Q: The target is a type IV pilus biogenesis protein from Salipiger marinus, possibly a single domain: MAQTGTPPQIAATATTQAPLPRSRPLLLGVFGRDQHRAALVLKKNGRTEAVGIGDMVDGAQVVAIDQNRIALARRGAAQWITLPN

The starting binder is an antibody Fv: VH: DVQLQESGPSLVKPSQTLSLTCSVTGDSLSLGQSSWIRKFPGNRLEYMGFVLYDGNIHYNPSLKSRISITRDTSKNQYYLDLNSVTTEDTATYYCANGNISYWGQGTLVTVSA VL: DIVLTQSPATLSVTPGNSVSLSCRASQSVEKFLHWYQQKSHESPRLLIKYAAFRSSGIPSRFSGSGSGTDFTLSINSVETEDFGMYFCQQSYSNTKTFGGGTKLEIK

Backbone model:
Amino acid sequence: MAQTGTPPQIAATATTQAPLPRSRPLLLGVFGRDQHRAALVLKKNGRTEAVGIGDMVDGAQVVAIDQNRIALARRGAAQWITLPN
Amino acid sequence: DVQLQESGPSLVKPSQTLSLTCSVTGDSLSLGQSSWIRKFPGNRLEYMGFVLYDGNIHYNPSLKSRISITRDTSKNQYYLDLNSVTTEDTATYYCANGNISYWGQGTLVTVSA
Amino acid sequence: DIVLTQSPATLSVTPGNSVSLSCRASQSVEKFLHWYQQKSHESPRLLIKYAAFRSSGIPSRFSGSGSGTDFTLSINSVETEDFGMYFCQQSYSNTKTFGGGTKLEIK
């Protein structure tokens, strides 16, 4: 008696597994609390680095770190980067 | 990459103000967190204070009445003023930028009559 | 002020052997503890940030561990260029402080 089960392509079609975004830098995590937070980022060069306010990452300054996002400044404009879901 | 260079006098008389300049150069925005640190004879390090990119300043309480850190963003420079120095302020003074990832070469300041 | 106590004050080692340097904080600094190397006549160099993350360009023989009050810097297979002073530094408080240092010297 051959084993029967849900065909793999149906399970794969029903499964939503998002890959990590390819944009860089990518926010991987935040630790600490209140005014003393640090972020873990994946840089353009593929390396992971821990950063705090005042550090440079991929040519931008870290100017703020929230519970789930960081702000990076280039030429006076801030860009927020949020943890991926 | 960020490069930092301290400049200023190497000899200061007691009761005078010690004034140093940190010049920052490099290929990126480098004035996020700007710090002054000093190393005393005997290898003791003291974090003197820092200024954030938004202008907020934190001084070591032991220096609070004597220290001033200021910036000139148009020149990519920041400054240390330490008032009323004594021989106990003899140290090597470093500027640092970022979350103290980039350090200047250090400058020895001797306080002597 | 948060006091950081480093031990031992001096550590003599033969190149090729491994060592561990200790930093103890007077109160919890969570993971906001950093390690610096300073060789004679040089500026400090950041080795490890946030207890365990190697700074860019730091060889893998350097590693850090700990959280709270007890932290360790490990150097696997010490090389001759590793001799010098090692300092820990906390950034948990805005009044940042350094440890007193450990001198790593050739045995």
């Amino acid at each position: 008696m051959a084993q029967t089960g849900t065909p793999p392509q149906i399970a794969a079609t029903a499964t939503t597994q998002a890959p990590l975004p390819r944009s860089r830098p990518l926010l991987l995590g935040v630790f600490g609390r209140d005014q003393h937070r640090a972020a873990l980022v994946l840089k353009k060069n593929g390396r992971t680095e821990a950063v705090g306010i005042g550090d440079m990452v991929d040519g931008a300054q870290v100017v703020a770190i929230d519970q789930n996002r960081i702000a990076l400044a280039r030429r006076g404009a801030a860009q927020w980067i949020t943890l991926p879901n | 990459d960020v490069q930092l260079q301290e400049s200023g006098p190497s000899l200061v008389k007691p009761s005078q103000t010690l004034s140093l300049t940190c010049s920052v150069t490099g290929d990126s925005l480098s004035l996020g967190q700007s710090s002054w640190i000093r190393k005393f004879p005997g290898n003791r390090l003291e974090y003197m204070g820092f200024v954030l990119y938004d202008g907020n300043i934190h001084y070591n309480p032991s220096l609070k009445s004597r220290i001033s850190i200021t910036r000139d963003t148009s020149k990519n420079q920041y400054y240390l003023d330490l008032n009323s120095v004594t021989t106990e302020d003899t140290a090597t003074y470093y500027c640092a930028n970022g979350n103290i990832s980039y350090w200047g070469q250090g400058t020895l300041v001797t306080v002597s009559a | 002020d948060i006091v950081l106590t480093q031990s031992p004050a001096t550590l003599s080692v033969t190149p090729g052997n491994s060592v561990s340097l200790s930093c103890r904080a007077s109160q919890s600094v969570e993971k906001f503890l950093h390690w610096y190397q300073q060789k004679s006549h040089e500026s400090p160099r950041l080795l490890i940030k946030y207890a365990a993350f190697r700074s860019s360009g730091i060889p893998s023989r350097f590693s850090g561990s700990g959280s709270g009050t007890d932290f360790t810097l490990s150097i696997n297979s010490v090389e001759t260029e590793d001799f010098g002073m090692y300092f820990c530094q906390q950034s948990y408080s805005n009044t940042k402080t350094f440890g007193g240092g450990t001198k790593l010297e050739i045995k």

Where do they meet?

A: On target strands carrying Phe31, Ala38, Leu40, Glu49, Ala50 and Asp55, and loops carrying Arg33, His36 and Ile53. Numbering is sequential along each chain, and residues without a heavy-chain or light-chain label are the target's. All structures and outcomes here are computed, not measured.

Q: Heavy-chain Asn99 packs against Asp55 and hydrogen-bonds to it through its backbone; light-chain Asn94 has no steady contact. What happens to binding with heavy-chain N99Y + light-chain N94S?

A: It is predicted to fall sharply, and no reliable pose emerges. Tyrosine may be too bulky beside Asp55, though the mutations aren't tested separately.

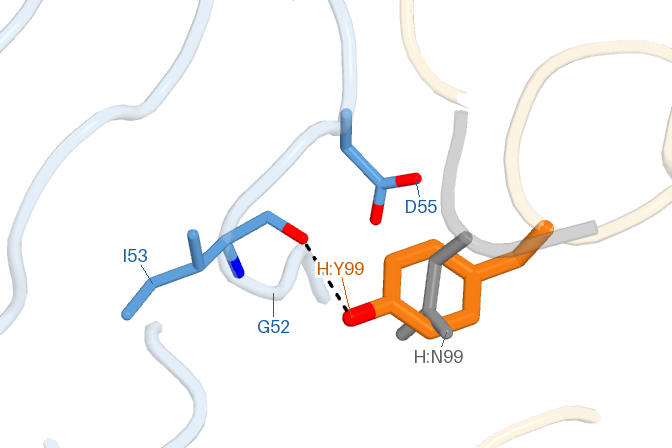
Heavy-chain N99Y near Gly52, Ile53 and Asp55, with the old side chain gray, the new orange and target residues blue. These views use one predicted model apiece and draw its polar contacts as dashes; the text counts only contacts that most of the models share.

Q: Heavy-chain Leu52 rests on Ile53, and the backbone of light-chain Tyr92 bonds to His36. Is heavy-chain L52N + light-chain Y92D an improvement over the running best?

A: Yes, a predicted improvement, and both mutations carry forward. Heavy-chain Asn52 makes no steady contact, but heavy-chain Asn99 gains a hydrogen bond to Ile53's backbone. Light-chain Asp92 keeps the His36 bond, and its charge may suit nearby Arg33.

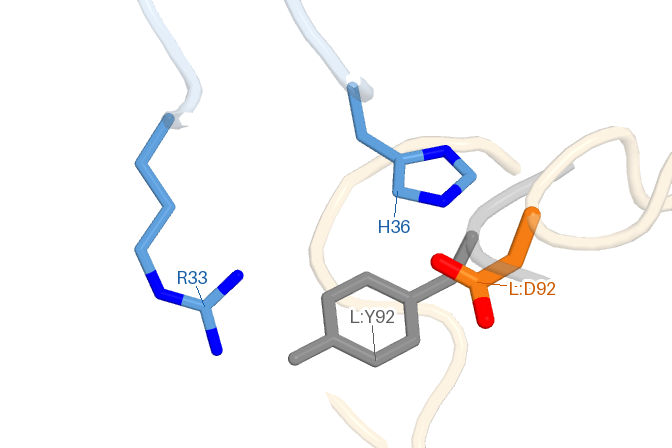
Light-chain Y92D with Arg33 and His36.

Q: Heavy-chain Ser28 grazes Met56 and Gly59, and heavy-chain Gly98 grazes Gly54 and Asp55. How would you describe the impact of heavy-chain S28D + G98L?

A: Strongly negative, most likely. Neither new residue holds a contact, heavy-chain Gln33 leaves Gly54, and heavy-chain Asn99 loses its backbone bond to Asp55. Replacing glycine may distort the loop.

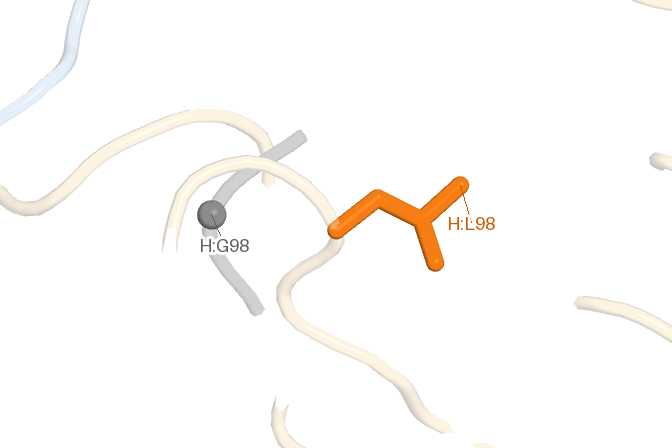
Heavy-chain G98L, with no target residue close enough to draw.

Q: Heavy-chain Asn99 now hydrogen-bonds to Gly52, Ile53 and Asp55, while light-chain Glu30 forms a salt bridge with Arg33. What happens with heavy-chain N99K + light-chain E30Q?

A: Predicted binding drops steeply. Heavy-chain Lys99 only packs against Asp55, and light-chain Gln30 merely brushes the Arg33 loop. Losing either the hydrogen bonds or the charge pair could be responsible.

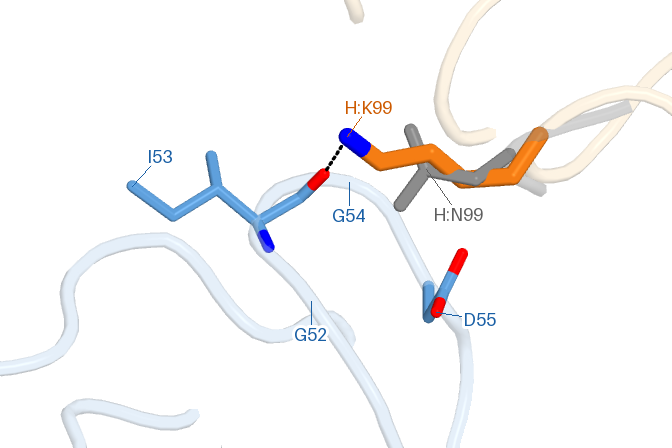
Heavy-chain N99K with Gly52, Ile53, Gly54 and Asp55.

Q: Heavy-chain Ser101 hydrogen-bonds to Asp55. Light-chain Tyr50 covers Phe31, Ala38, Ala50 and Val51 and bonds to Gly52's backbone. Does heavy-chain S101K + light-chain Y50H improve things?

A: No, it's a big predicted step backward, with no dependable pose. Histidine may cover that hydrophobic patch poorly, or lysine may not fit where serine does.

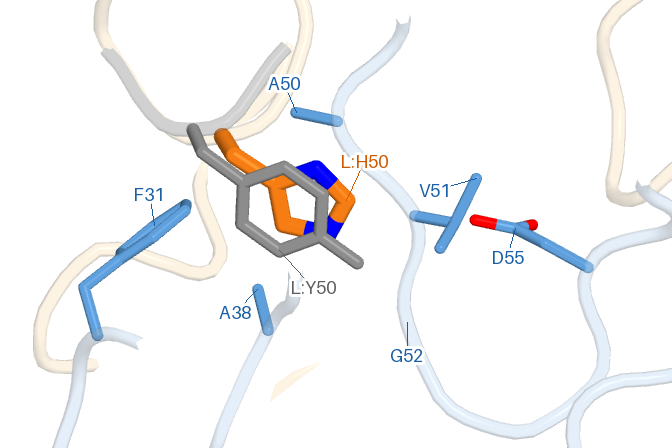
Light-chain Y50H with Phe31, Ala38, Ala50 and Val51.

Q: Light-chain Phe32 lies against His36 and Arg37, while light-chain Ala52 has no steady contact. What is the impact of light-chain F32Y + A52E?

A: Strongly positive, most likely, and this becomes the running best. Light-chain Tyr32 packs against Arg33 and His36 and hydrogen-bonds to both backbones. Light-chain Asp92 moves its backbone bond to Arg33, light-chain Lys49 gains a salt bridge with Asp55, and light-chain Ser55 bonds to Glu49. The added hydroxyl plausibly anchors the target loop, though light-chain Glu52 could help without touching the target.

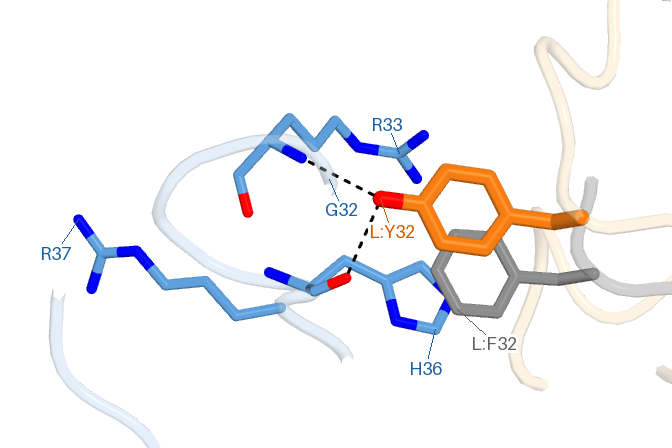
Light-chain F32Y with Gly32, Arg33, His36 and Arg37.

Q: Light-chain Tyr32 holds that loop, and light-chain Lys49 pairs with Glu49 and Asp55 while bonding to Ala50's backbone. What happens with light-chain Y32H + K49R?

A: Binding is expected to go down a lot. Light-chain His32 keeps His36 but loses Arg33, and light-chain Arg49 loses Glu49. Histidine seems too short, and arginine may have the wrong shape to bridge both acids.

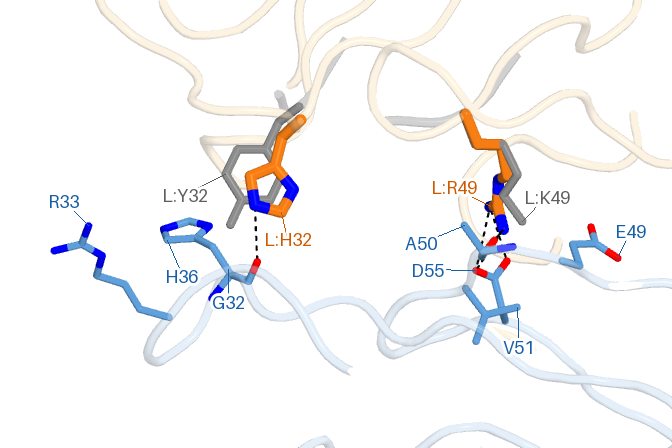
Light-chain K49R + Y32H with Arg33, His36, Glu49 and Asp55.

Q: Light-chain Tyr50 sits on Phe31, Ala38 and Ala50; light-chain Asp92 has a salt bridge and a backbone bond with Arg33. Is light-chain Y50W + D92Y an improvement?

A: No, it's a major predicted setback, without a trustworthy pose. Tryptophan may crowd the patch, and the charge partnering Arg33 is removed too.

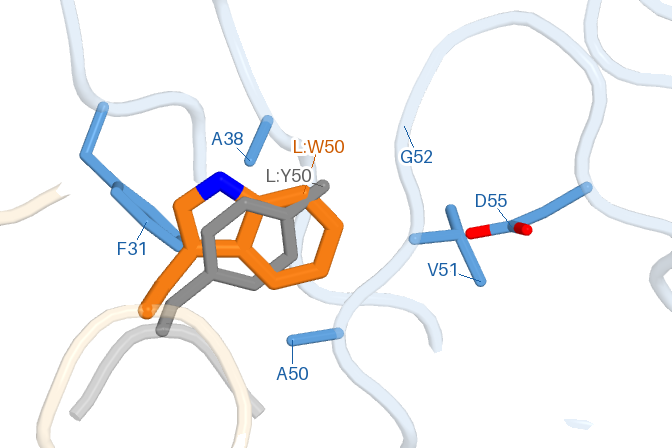
Light-chain Y50W with Phe31, Ala38, Ala50 and Val51.

Q: Heavy-chain Ile100 has no steady contact, and light-chain Asp92 holds Arg33. How would you describe heavy-chain I100L + light-chain D92Y?

A: Very negative, by prediction. Light-chain Tyr92 turns to His36, light-chain Tyr32 also lets go of Arg33, and heavy-chain Asn99 loses its backbone bond to Asp55. The aspartate probably helps hold the Arg33 loop, although heavy-chain Leu100, still out of contact, could act indirectly.

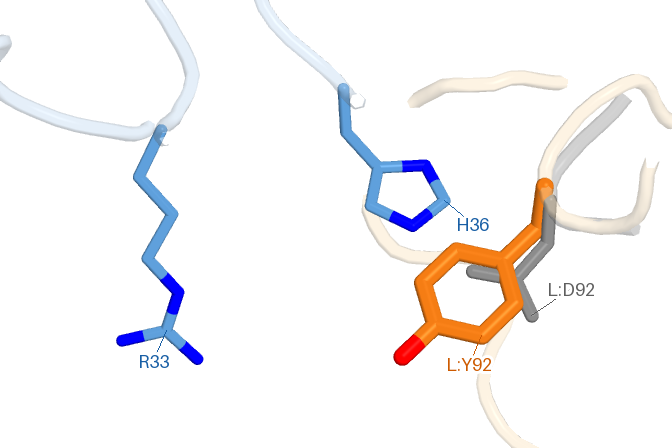
Light-chain D92Y with Arg33 and His36.

Q: Heavy-chain Leu31 skims Met56 and Gln61, and light-chain Tyr32 bonds to Arg33 and His36. What happens to binding with heavy-chain L31M + light-chain Y32W?

A: It likely goes down. Heavy-chain Met31 gains a backbone bond to Gln61, and light-chain Trp32 spreads over Phe31, Gly32, His36, Arg37 and Ala38 but makes neither of tyrosine's hydrogen bonds. Broader packing apparently doesn't replace them.

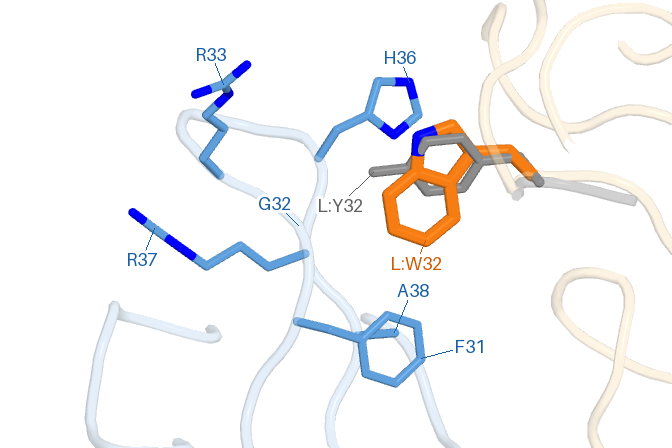
Light-chain Y32W with Phe31, Gly32, Arg33, His36, Arg37 and Ala38.

Q: Heavy-chain Leu29 just reaches Gly59, while light-chain Tyr32 grips Arg33 and His36. Does heavy-chain L29V + light-chain Y32S beat the running best?

A: No, it's predicted to be far weaker. Heavy-chain Val29 has no steady contact, and light-chain Ser32 only grazes His36. A hydroxyl probably needs the ring to carry it to the target's backbone.

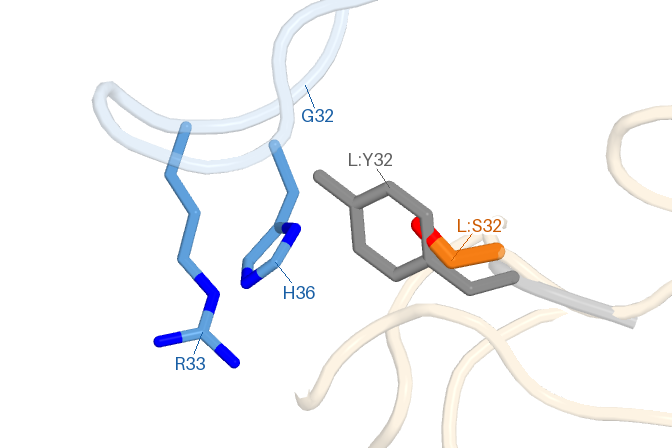
Light-chain Y32S with Gly32, Arg33 and His36.

Q: Heavy-chain Leu29 brushes Gly59, and heavy-chain Asn99 bonds to Ile53 and Asp55. What is the impact of heavy-chain L29I + N99D?

A: Severely negative, most likely, and no pose is convincing. Aspartate has asparagine's shape but lacks its side-chain hydrogen-bond donor and may repel Asp55. The other mutation could also contribute.

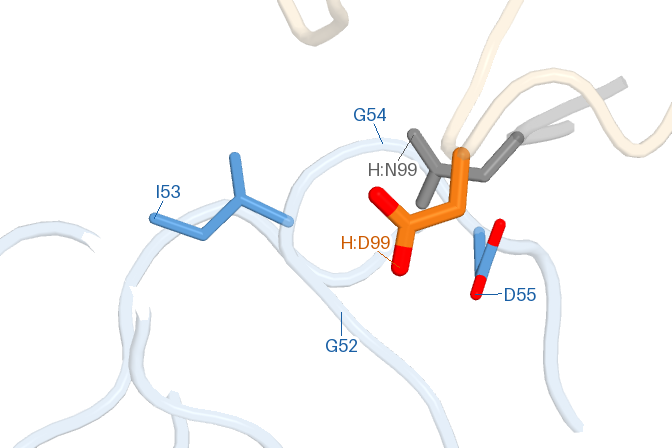
Heavy-chain N99D with Gly52, Ile53, Gly54 and Asp55.

Q: Heavy-chain Asn99 has those same bonds, and the backbone of light-chain Ser91 bonds to His36. What happens with heavy-chain N99E + light-chain S91D?

A: Modelled binding falls a long way. The pose shifts, and although both positions keep their backbone bonds, heavy-chain Glu99 makes neither of asparagine's side-chain bonds. An acid seems ill suited to facing Asp55.

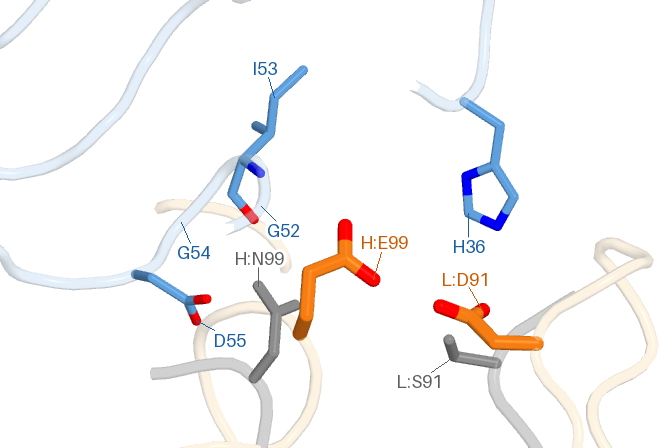
Heavy-chain N99E + light-chain S91D with His36, Ile53 and Asp55.

Q: Heavy-chain Leu31 lightly touches Met56 and Gln61, and light-chain Tyr50 covers Phe31, Ala38 and Ala50. Is heavy-chain L31G + light-chain Y50K an improvement?

A: No, it's a large predicted step backward, with no credible pose. Lysine puts a charge against a hydrophobic patch, and glycine may loosen the heavy-chain loop.

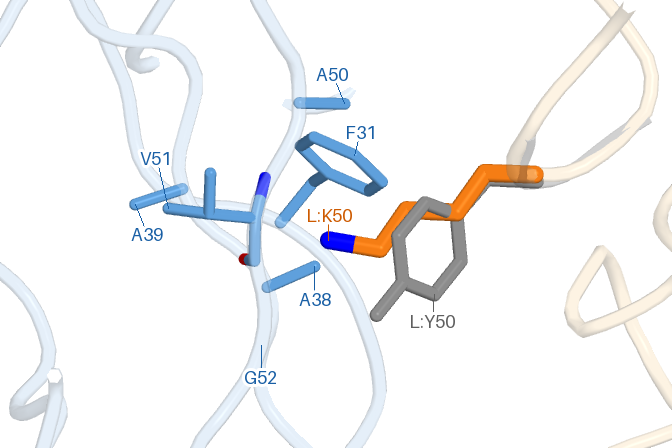
Light-chain Y50K with Phe31, Ala38 and Ala50.

Q: Heavy-chain Leu29 grazes Gly59, while heavy-chain Gln33 packs against Gly54 and shares a backbone-to-backbone hydrogen bond with it. How would you describe heavy-chain L29I + Q33L?

A: Strongly negative, most likely. The pose moves, heavy-chain Ile29 brushes Gln61, and heavy-chain Leu33 loses Gly54. Leucine could make the same backbone bond, so the cause may be altered loop placement.

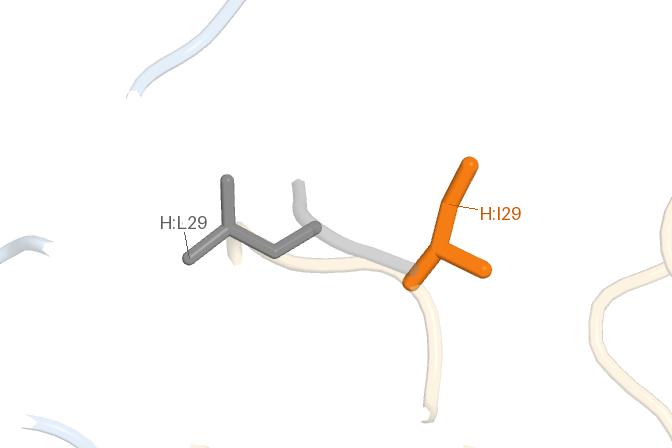
Heavy-chain L29I, with no target residue near enough to show.

Q: Heavy-chain Leu31 skims Met56 and Gln61, and light-chain Tyr32 holds Arg33 and His36. What happens with heavy-chain L31A + light-chain Y32H?

A: Binding likely drops sharply. Heavy-chain Ala31 grazes Gln61, and light-chain His32 again keeps His36 while losing Arg33. Seeing that with a different accompanying mutation strengthens the inference that tyrosine's reach matters.

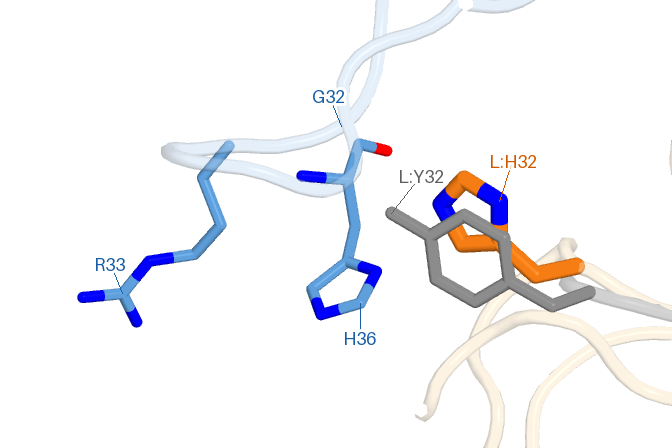
Light-chain Y32H with Gly32, Arg33 and His36.

Q: Which design is best overall?

A: The one with heavy-chain L52N and light-chain F32Y + A52E + Y92D. It is predicted to bind far better than the start, with a confidently modelled interface: VH: DVQLQESGPSLVKPSQTLSLTCSVTGDSLSLGQSSWIRKFPGNRLEYMGFVNYDGNIHYNPSLKSRISITRDTSKNQYYLDLNSVTTEDTATYYCANGNISYWGQGTLVTVSA VL: DIVLTQSPATLSVTPGNSVSLSCRASQSVEKYLHWYQQKSHESPRLLIKYAEFRSSGIPSRFSGSGSGTDFTLSINSVETEDFGMYFCQQSDSNTKTFGGGTKLEIK

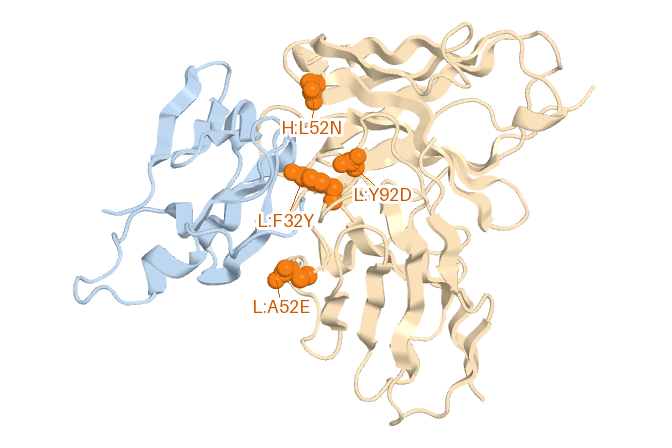
The final complex, target pale blue and binder pale orange, with side chains that differ from the start as orange spheres.

Q: What does this target want from a binder?

A: The mutations come in pairs, so individual preferences are inferred. At the Arg33 and His36 loop, the predictions favor light-chain Tyr32, whose ring packs while its hydroxyl reaches the backbone, flanked by acidic light-chain Glu30 and Asp92. The hydrophobic patch of Phe31, Ala38, Leu40 and Ala50 suits aromatic light-chain Tyr50 and Phe53, while light-chain Lys49 bridges Glu49 and Asp55. From Ile53 to Asp55, they favor neutral polar residues: heavy-chain Gln33, Asn99 and Ser101.

They disfavor charge or bulk at heavy-chain position 99, a large side chain at heavy-chain 98, removing the acids beside Arg33, and replacing light-chain Tyr32 or Tyr50, even with another ring.